# Reshaping a nanobody against a tRNA-binding domain

The nanobody covered a mixed surface on its target: short strands carrying hydrophobic and basic side chains, neighbouring loops with exposed backbone, and a helical glutamate. That target was the tRNA-binding domain of the phenylalanine--tRNA ligase beta subunit from Syntrophus aciditrophicus.

Target sequence: GPSFSNVVVARIIALRRHPNADKLSLCEVTTGDETLPIVCGAPNIHVGDVVPLARIGAEIPGGYTIKRSKIRGELSEGMLCSEEELGIGEDTTGVMILPPNLPLGEDLA

Starting nanobody: QVQLVESGGGLVQAGGSLRLSCAASGFINLIQAVYWYRQAPGKEREWVAAIIRFNGVTEYADSVKGRFTISRDNAKNTVYLQMNSLKPEDTAVYYCYVNEGDEYWGQGTQVTVSA

Computed backbone of the complex, before any changes:
Amino acid sequence: GPSFSNVVVARIIALRRHPNADKLSLCEVTTGDETLPIVCGAPNIHVGDVVPLARIGAEIPGGYTIKRSKIRGELSEGMLCSEEELGIGEDTTGVMILPPNLPLGEDLA
Amino acid sequence: QVQLVESGGGLVQAGGSLRLSCAASGFINLIQAVYWYRQAPGKEREWVAAIIRFNGVTEYADSVKGRFTISRDNAKNTVYLQMNSLKPEDTAVYYCYVNEGDEYWGQGTQVTVSA
Repeated sequence: GPSFSNVVVARIIALRRHPNADKLSLCEVTTGDETLPIVCGAPNIHVGDVVPLARIGAEIPGGYTIKRSKIRGELSEGMLCSEEELGIGEDTTGVMILPPNLPLGEDLA
Repeated sequence: QVQLVESGGGLVQAGGSLRLSCAASGFINLIQAVYWYRQAPGKEREWVAAIIRFNGVTEYADSVKGRFTISRDNAKNTVYLQMNSLKPEDTAVYYCYVNEGDEYWGQGTQVTVSA
């Protein structure tokens, strides 16, 4: 089974280009209960996409714990995950895009 | 607390190559974003390269683009800076840096490029 925790269903509700980094986006991501700022470098995301969000404190494969961070000067309160990062597939080219009907906030583990 | 340890610096002739390593110790992983900075004598510390989690999204300062490559080995919790086609102006102390809960700097590794 998956070796991750505290990864939930979320939706991207806004995207802007990072002011200091051409390959990065500033995302506003909702879990249904809250909206969080996330810095993301994936090329494949759009407003409305449903995605796996590793919240602060999430454990993901490789023994990693997600922490609040600043990425090129912008606050990030979580991480949007790829299939490879969650250990459930081999796709490394972008964020995993989930079926749009999944309930926001649902624990994916 | 994270302690970051750089290694791989040294003396090399112009046109040569070096590979720097940044390893974390303590309770933190080098996963979200890791940066290399450098500081030449008498100059301000300057950003060199960054690797952000997610398919190895990387960014470089213009002065090193095409010559330096940052990479990550997730299994070893180690970030590398491969420096090719080195120039005397690359001479500096190189530092790795992370901002994960707090700011962490390594102690630095000296790179000296002779003409």

All structures and outcomes here were computed, and none was confirmed by experiment. Each design was made from, and compared with, the best one so far, called the reference. Residues are numbered sequentially along each chain, not by an antibody scheme.

## CDR2 and the flanking loops

The first design combined I28V, R53L, V57I and G101E. In the starting binder, Ile28 had no lasting contact, Arg53 lay against target Met79 and formed a salt bridge with Glu85, Val57 touched target Lys23 and Gly41, and Gly101 shared a backbone hydrogen bond with target Arg68. Predicted affinity was lower. No reliable pose emerged, so the cause could not be traced.

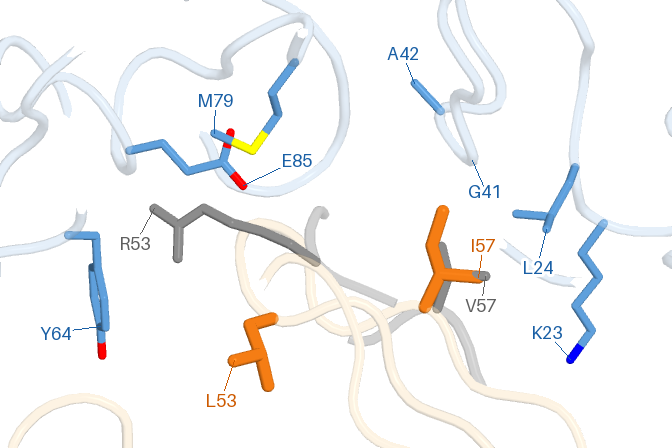
R53L and V57I, laid onto the earlier pose near target Lys23, Gly41, Met79 and Glu85, with old side chains gray, new ones orange and target residues blue. In every panel, a dashed line is a polar contact in that particular model; the text goes by what most predictions agree on, which may be fewer bonds.

V57I was then made alone, lengthening the side chain beside target Lys23 and Gly41. Predicted affinity was higher, and this design became the reference. Ile57 kept both partners and also reached target Leu24, while binder Ile52 gained contact with target Ile71 and Arg72. The extra carbon probably filled a small hydrophobic gap.

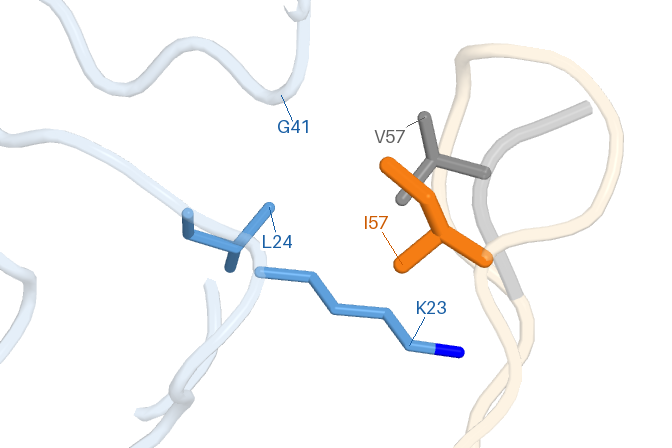
V57I beside target Lys23, Leu24 and Gly41.

Next came I28T, F54S, N55G and G101D. Ile28 still lacked a steady partner, Phe54 covered target Gly41, Ala42, Gly94 and Val95, Asn55 grazed target Thr92, and Gly101 bonded to the backbone of target Arg68. The set was predicted to be advantageous, and all four changes were carried forward.

Thr28 now met target Tyr64, Ser54 touched target Cys40 and hydrogen-bonded to the Gly41 backbone, and Gly55 skimmed the same loop. Asp101 added contact with target Lys67 and further hydrogen bonding to the Arg68 backbone. A hydroxyl facing exposed backbone and an acid beside basic residues could both have helped.

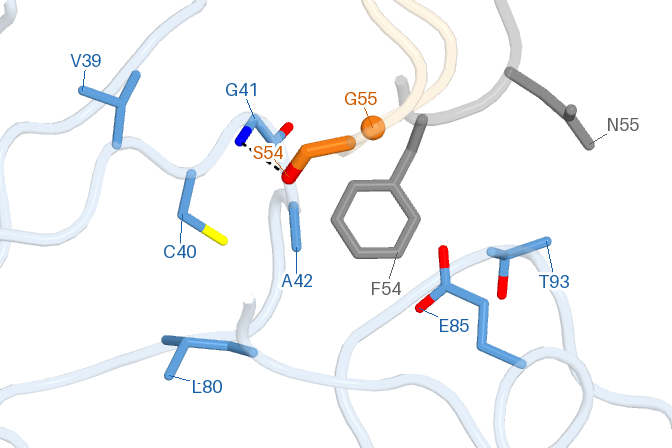
F54S and N55G near target Cys40, Gly41 and Ala42.

D101E extended the acidic residue that lay against target Lys67 and bonded to Arg68. It was predicted to be tolerated, with no clear gain, so the reference kept aspartate. Glu101 preserved the Lys67 contact and the backbone pairing with Arg68, suggesting room for either length.

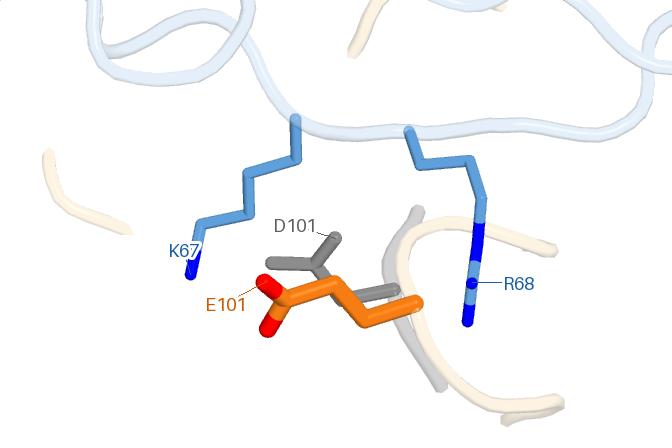
D101E beside target Lys67 and Arg68.

## The hydrophobic patches and the Gly41 loop

L30I and I52F altered two nonpolar contacts: Leu30 rested on target Ile60, Tyr64 and Met79, and Ile52 on target Leu24 and Ile71. The pair lowered predicted affinity. Ile30 added target Ile66 and a backbone bond to Thr65, and Phe52 added target Arg72, but binder Gln32 lost its bond to target Lys67 and binder Ser54 left target Cys40. The new shapes may have improved local contact at their neighbours' expense.

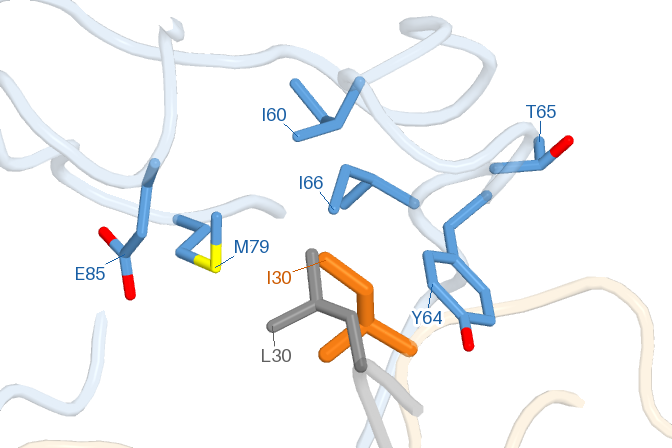
L30I among target Ile60, Tyr64, Thr65, Ile66 and Met79.

Another design paired Y35W with N99R. Tyr35 had hydrogen-bonded to the backbone of target Lys70 and Arg72 while leaning on Arg72, and Asn99 had lain against Lys70, backbone bonded to backbone. Predicted affinity was far lower, and the binder could not be placed with confidence. Loss of the tyrosine hydroxyl, added bulk and a positive charge beside a basic stretch were all plausible causes.

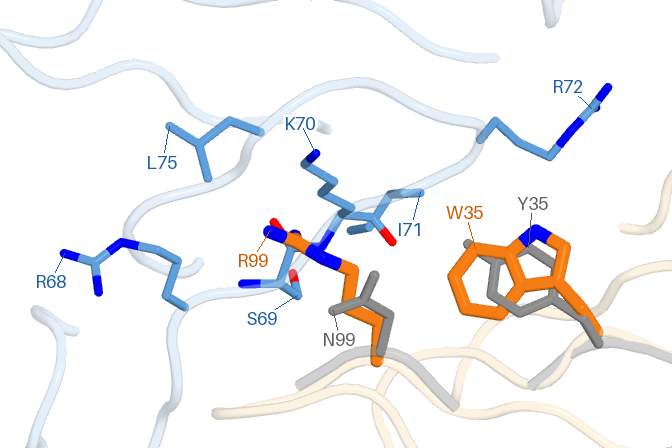
Y35W and N99R, laid onto the earlier pose near target Lys70, Ile71 and Arg72.

S54H and E100D replaced the serine at target Cys40 and Gly41 and a glutamate that touched target Lys67. Together they were predicted to be damaging. His54 only brushed target Glu85, and Asp100 made just glancing contact from target Lys67 to Ser69. Histidine may have been too large for the serine's place, or aspartate too short to reach its partner.

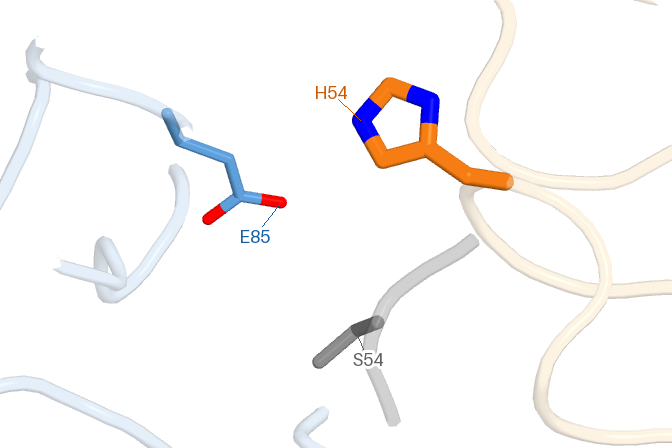
S54H near target Glu85, with the old binder laid onto the new pose.

S54F alone restored the original phenylalanine where serine bonded to the target's Gly41 backbone. This design had lower predicted affinity. The binder shifted, the ring settled on target Tyr64 and Met79, and binder Ile52 lost target Leu24. Like histidine, phenylalanine gave up the backbone bond, which suggested that this site suited a small polar residue.

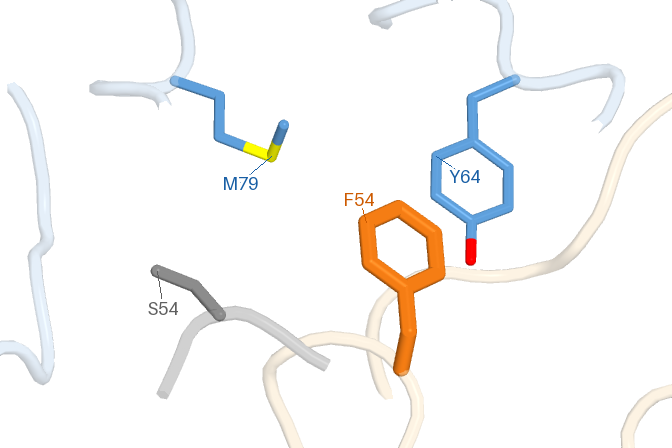
S54F near target Tyr64 and Met79, with the old binder laid onto the new pose.

A33L enlarged a CDR1 alanine that sat against target Ile71. The change was predicted to be severely damaging and left no dependable pose. A space that fitted a methyl group probably could not hold leucine.

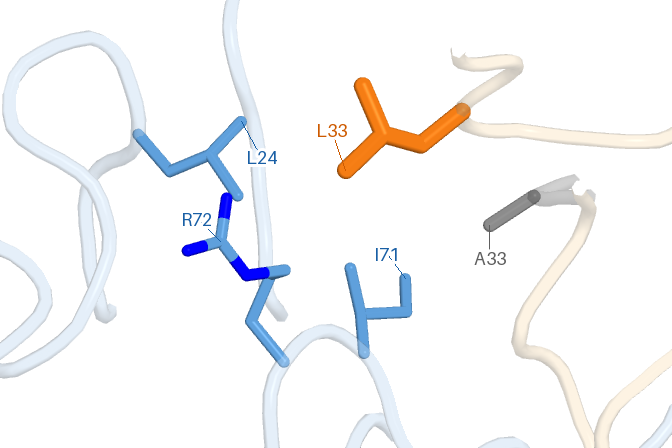
A33L near target Leu24, Ile71 and Arg72.

Q32G, I52Y, R53I and E59D came together. In the reference, Gln32 bonded to the backbone of target Lys67, Ile52 touched target Leu24 and Ile71, Arg53 paired with target Glu85, and Glu59 touched target Ala21 and paired with Arg72. Predicted affinity came out lower.

Tyr52 kept the same partners, and Asp59 kept the salt bridge but lost Ala21. Gly32 had no stable contact, while Ile53 traded a salt bridge for target Tyr64 and Met79. The lost polar interactions may have mattered, though no single change could be blamed.

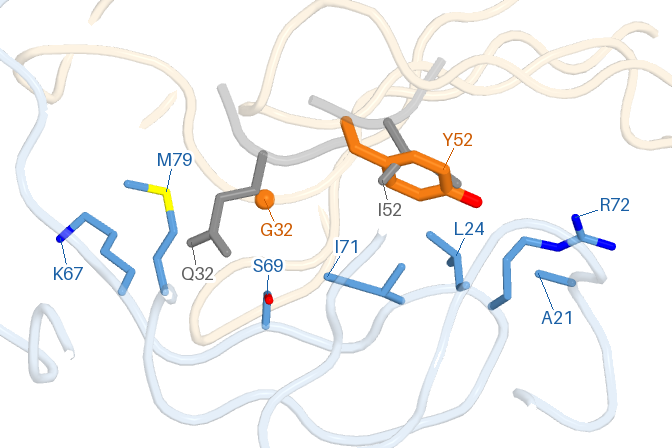
I52Y and Q32G near target Leu24, Lys67, Ser69 and Ile71.

## CDR3 and CDR1 along target Tyr64 to Arg72

In CDR3, N99G removed the side chain lying on target Lys70, and D102E lengthened one with no regular partner. Predicted affinity was higher, and both changes entered the reference.

Gly99 scarcely met Lys70, Glu102 remained free, and CDR3 lost its backbone pairing with target Lys70 and Arg68. In CDR1, however, Thr28 and Leu30 gained backbone hydrogen bonds with target Thr65, and Asn29 reached target Lys67. A looser CDR3 may have let CDR1 settle along the target strand.

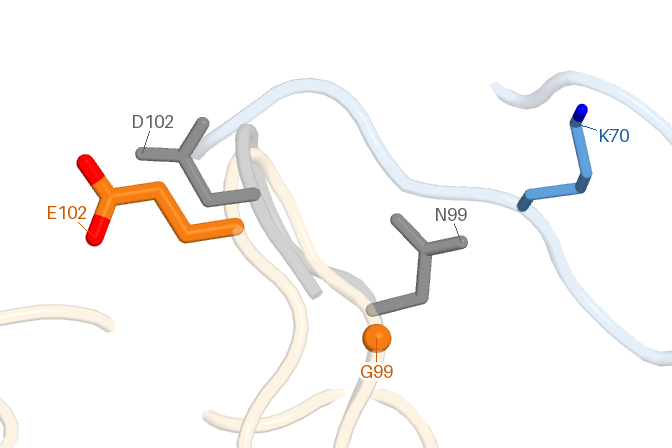
N99G and D102E with target Lys70.

Q32L put a hydrocarbon in place of the glutamine that now rested on target Ser69. The result was a much lower predicted affinity, with no trustworthy pose. Gln32 had hydrogen-bonded to this stretch in earlier designs, so the site probably preferred a polar group, which neither leucine nor the earlier glycine supplied.

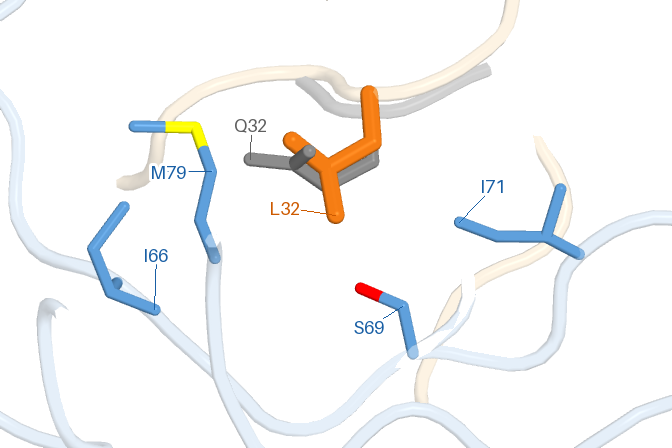
Q32L near target Ile66, Ser69, Ile71 and Met79.

The next design carried N29Y, E59F, E100D and D101Q. Asn29 and Asp101 had touched target Lys67, Glu100 had hovered near it, and Glu59 had met target Ala21 and formed a salt bridge with Arg72. The combination was predicted to be highly damaging, and its placement was uncertain. Removing two acids that faced basic residues was one likely cost, and crowding by the new rings another.

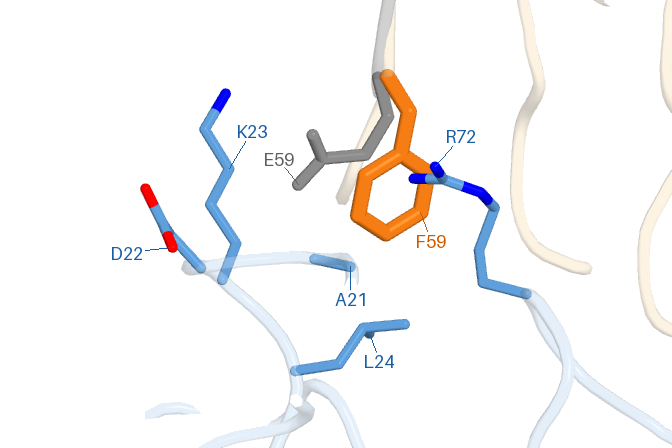
E59F, laid onto the earlier pose near target Ala21, Asp22 and Arg72.

N29S and Y35N shortened the residue on target Lys67 and the tyrosine at target Lys70 and Arg72. Predicted affinity was far lower. Asn35 still bonded to the same backbone but no longer lay against Arg72, and Ser29 made only faint contacts. The binder moved, and CDR1 lost its bonds to target Thr65. Since tryptophan had also appeared in a poor design, position 35 may have needed tyrosine's combination of reach and hydroxyl, although neither replacement was tested alone.

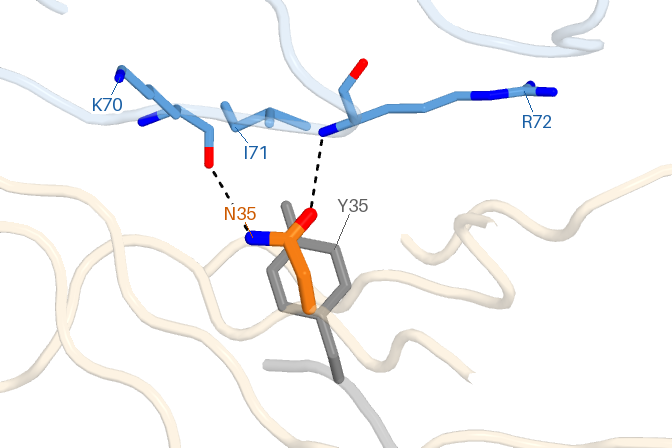
Y35N beside target Lys70, Ile71 and Arg72.

F27Y added a hydroxyl to a ring that only grazed target Tyr64. It was predicted to be strongly damaging. Tyr27 hardly touched target Lys67, while binder Thr28 and Leu30 lost their bonds to target Thr65, although some contacts with target Lys67 and Arg68 returned. Phe27 may have supported the shape of CDR1, but the contacts did not fully explain so large an effect.

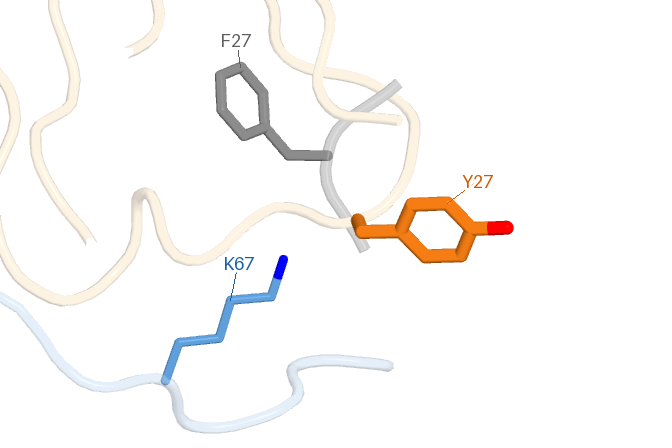
F27Y near target Lys67.

## The tip of CDR2

R53V replaced an arginine that by now only skirted target Met79 and Glu85. Predicted affinity was lower with valine. Val53 stayed loosely near Glu85, while binder Leu30 lost target Ile60 and binder Gln32 lost target Ser69. A longer-range attraction between arginine and Glu85 would fit this result, as well as the earlier designs with leucine or isoleucine here.

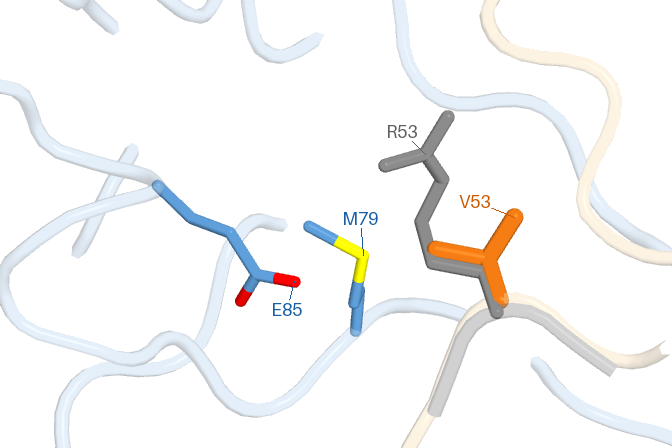
R53V near target Met79 and Glu85.

G55N and E102D restored two starting residues, where Gly55 lightly touched target Gly41 and Ala42 and Glu102 had no steady partner. Predicted affinity was essentially unchanged, and the reference was kept. Asn55 sat more closely against Gly41 and Ala42, and Asp102 stayed free. This hinted that the earlier CDR3 gain owed more to N99G than to D102E.

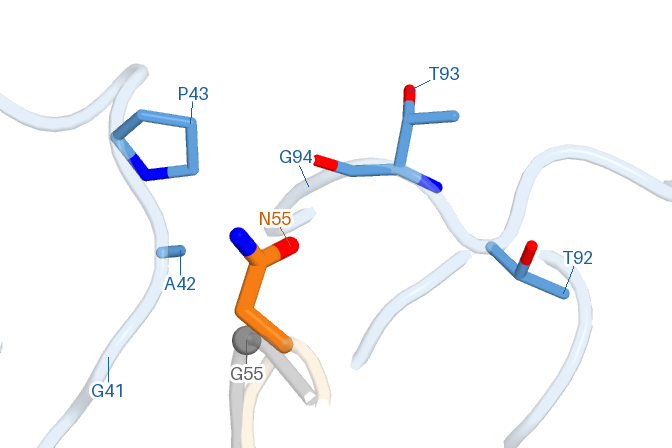
G55N near target Gly41, Ala42 and Thr92.

## The whole interface

The best design was the one that introduced N99G and D102E, and it also carried I28T, F54S, N55G, V57I and G101D. Its predicted affinity was far higher than that of the starting nanobody, and its interface was modelled with moderate confidence.

Final sequence: QVQLVESGGGLVQAGGSLRLSCAASGFTNLIQAVYWYRQAPGKEREWVAAIIRSGGITEYADSVKGRFTISRDNAKNTVYLQMNSLKPEDTAVYYCYVGEDEEYWGQGTQVTVSA

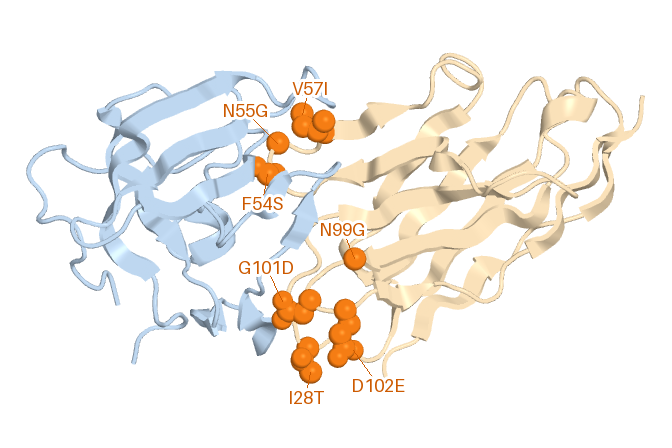
The final complex, with the target pale blue, the binder pale orange and side chains that differ from the start as orange spheres.

Against this target, the predictions favored a CDR1 that paired its backbone with target Thr65 and set Leu30 on target Ile60, Tyr64, Ile66 and Met79. They favored aliphatic side chains at binder positions 52 and 57 around target Leu24, and a small hydrogen-bonding residue at 54 against the Gly41 backbone. Binder Tyr35, Trp47 and Glu59 held target Arg72 through aromatic contact and opposite charge. The preferred designs also kept Phe27, a polar Gln32, a small Ala33 and a basic Arg53, and probably benefited from glycine at 99. Either acid was tolerated at 101 and 102, as was glycine or asparagine at 55.

The predictions argued most directly against a hydroxyl on the ring at binder position 27, leucine at 32, bulk at 33 or 54, and a hydrophobic residue at 53. Less directly, through combined changes, they argued against replacing Tyr35 or removing the acids that faced the target's lysines and arginines.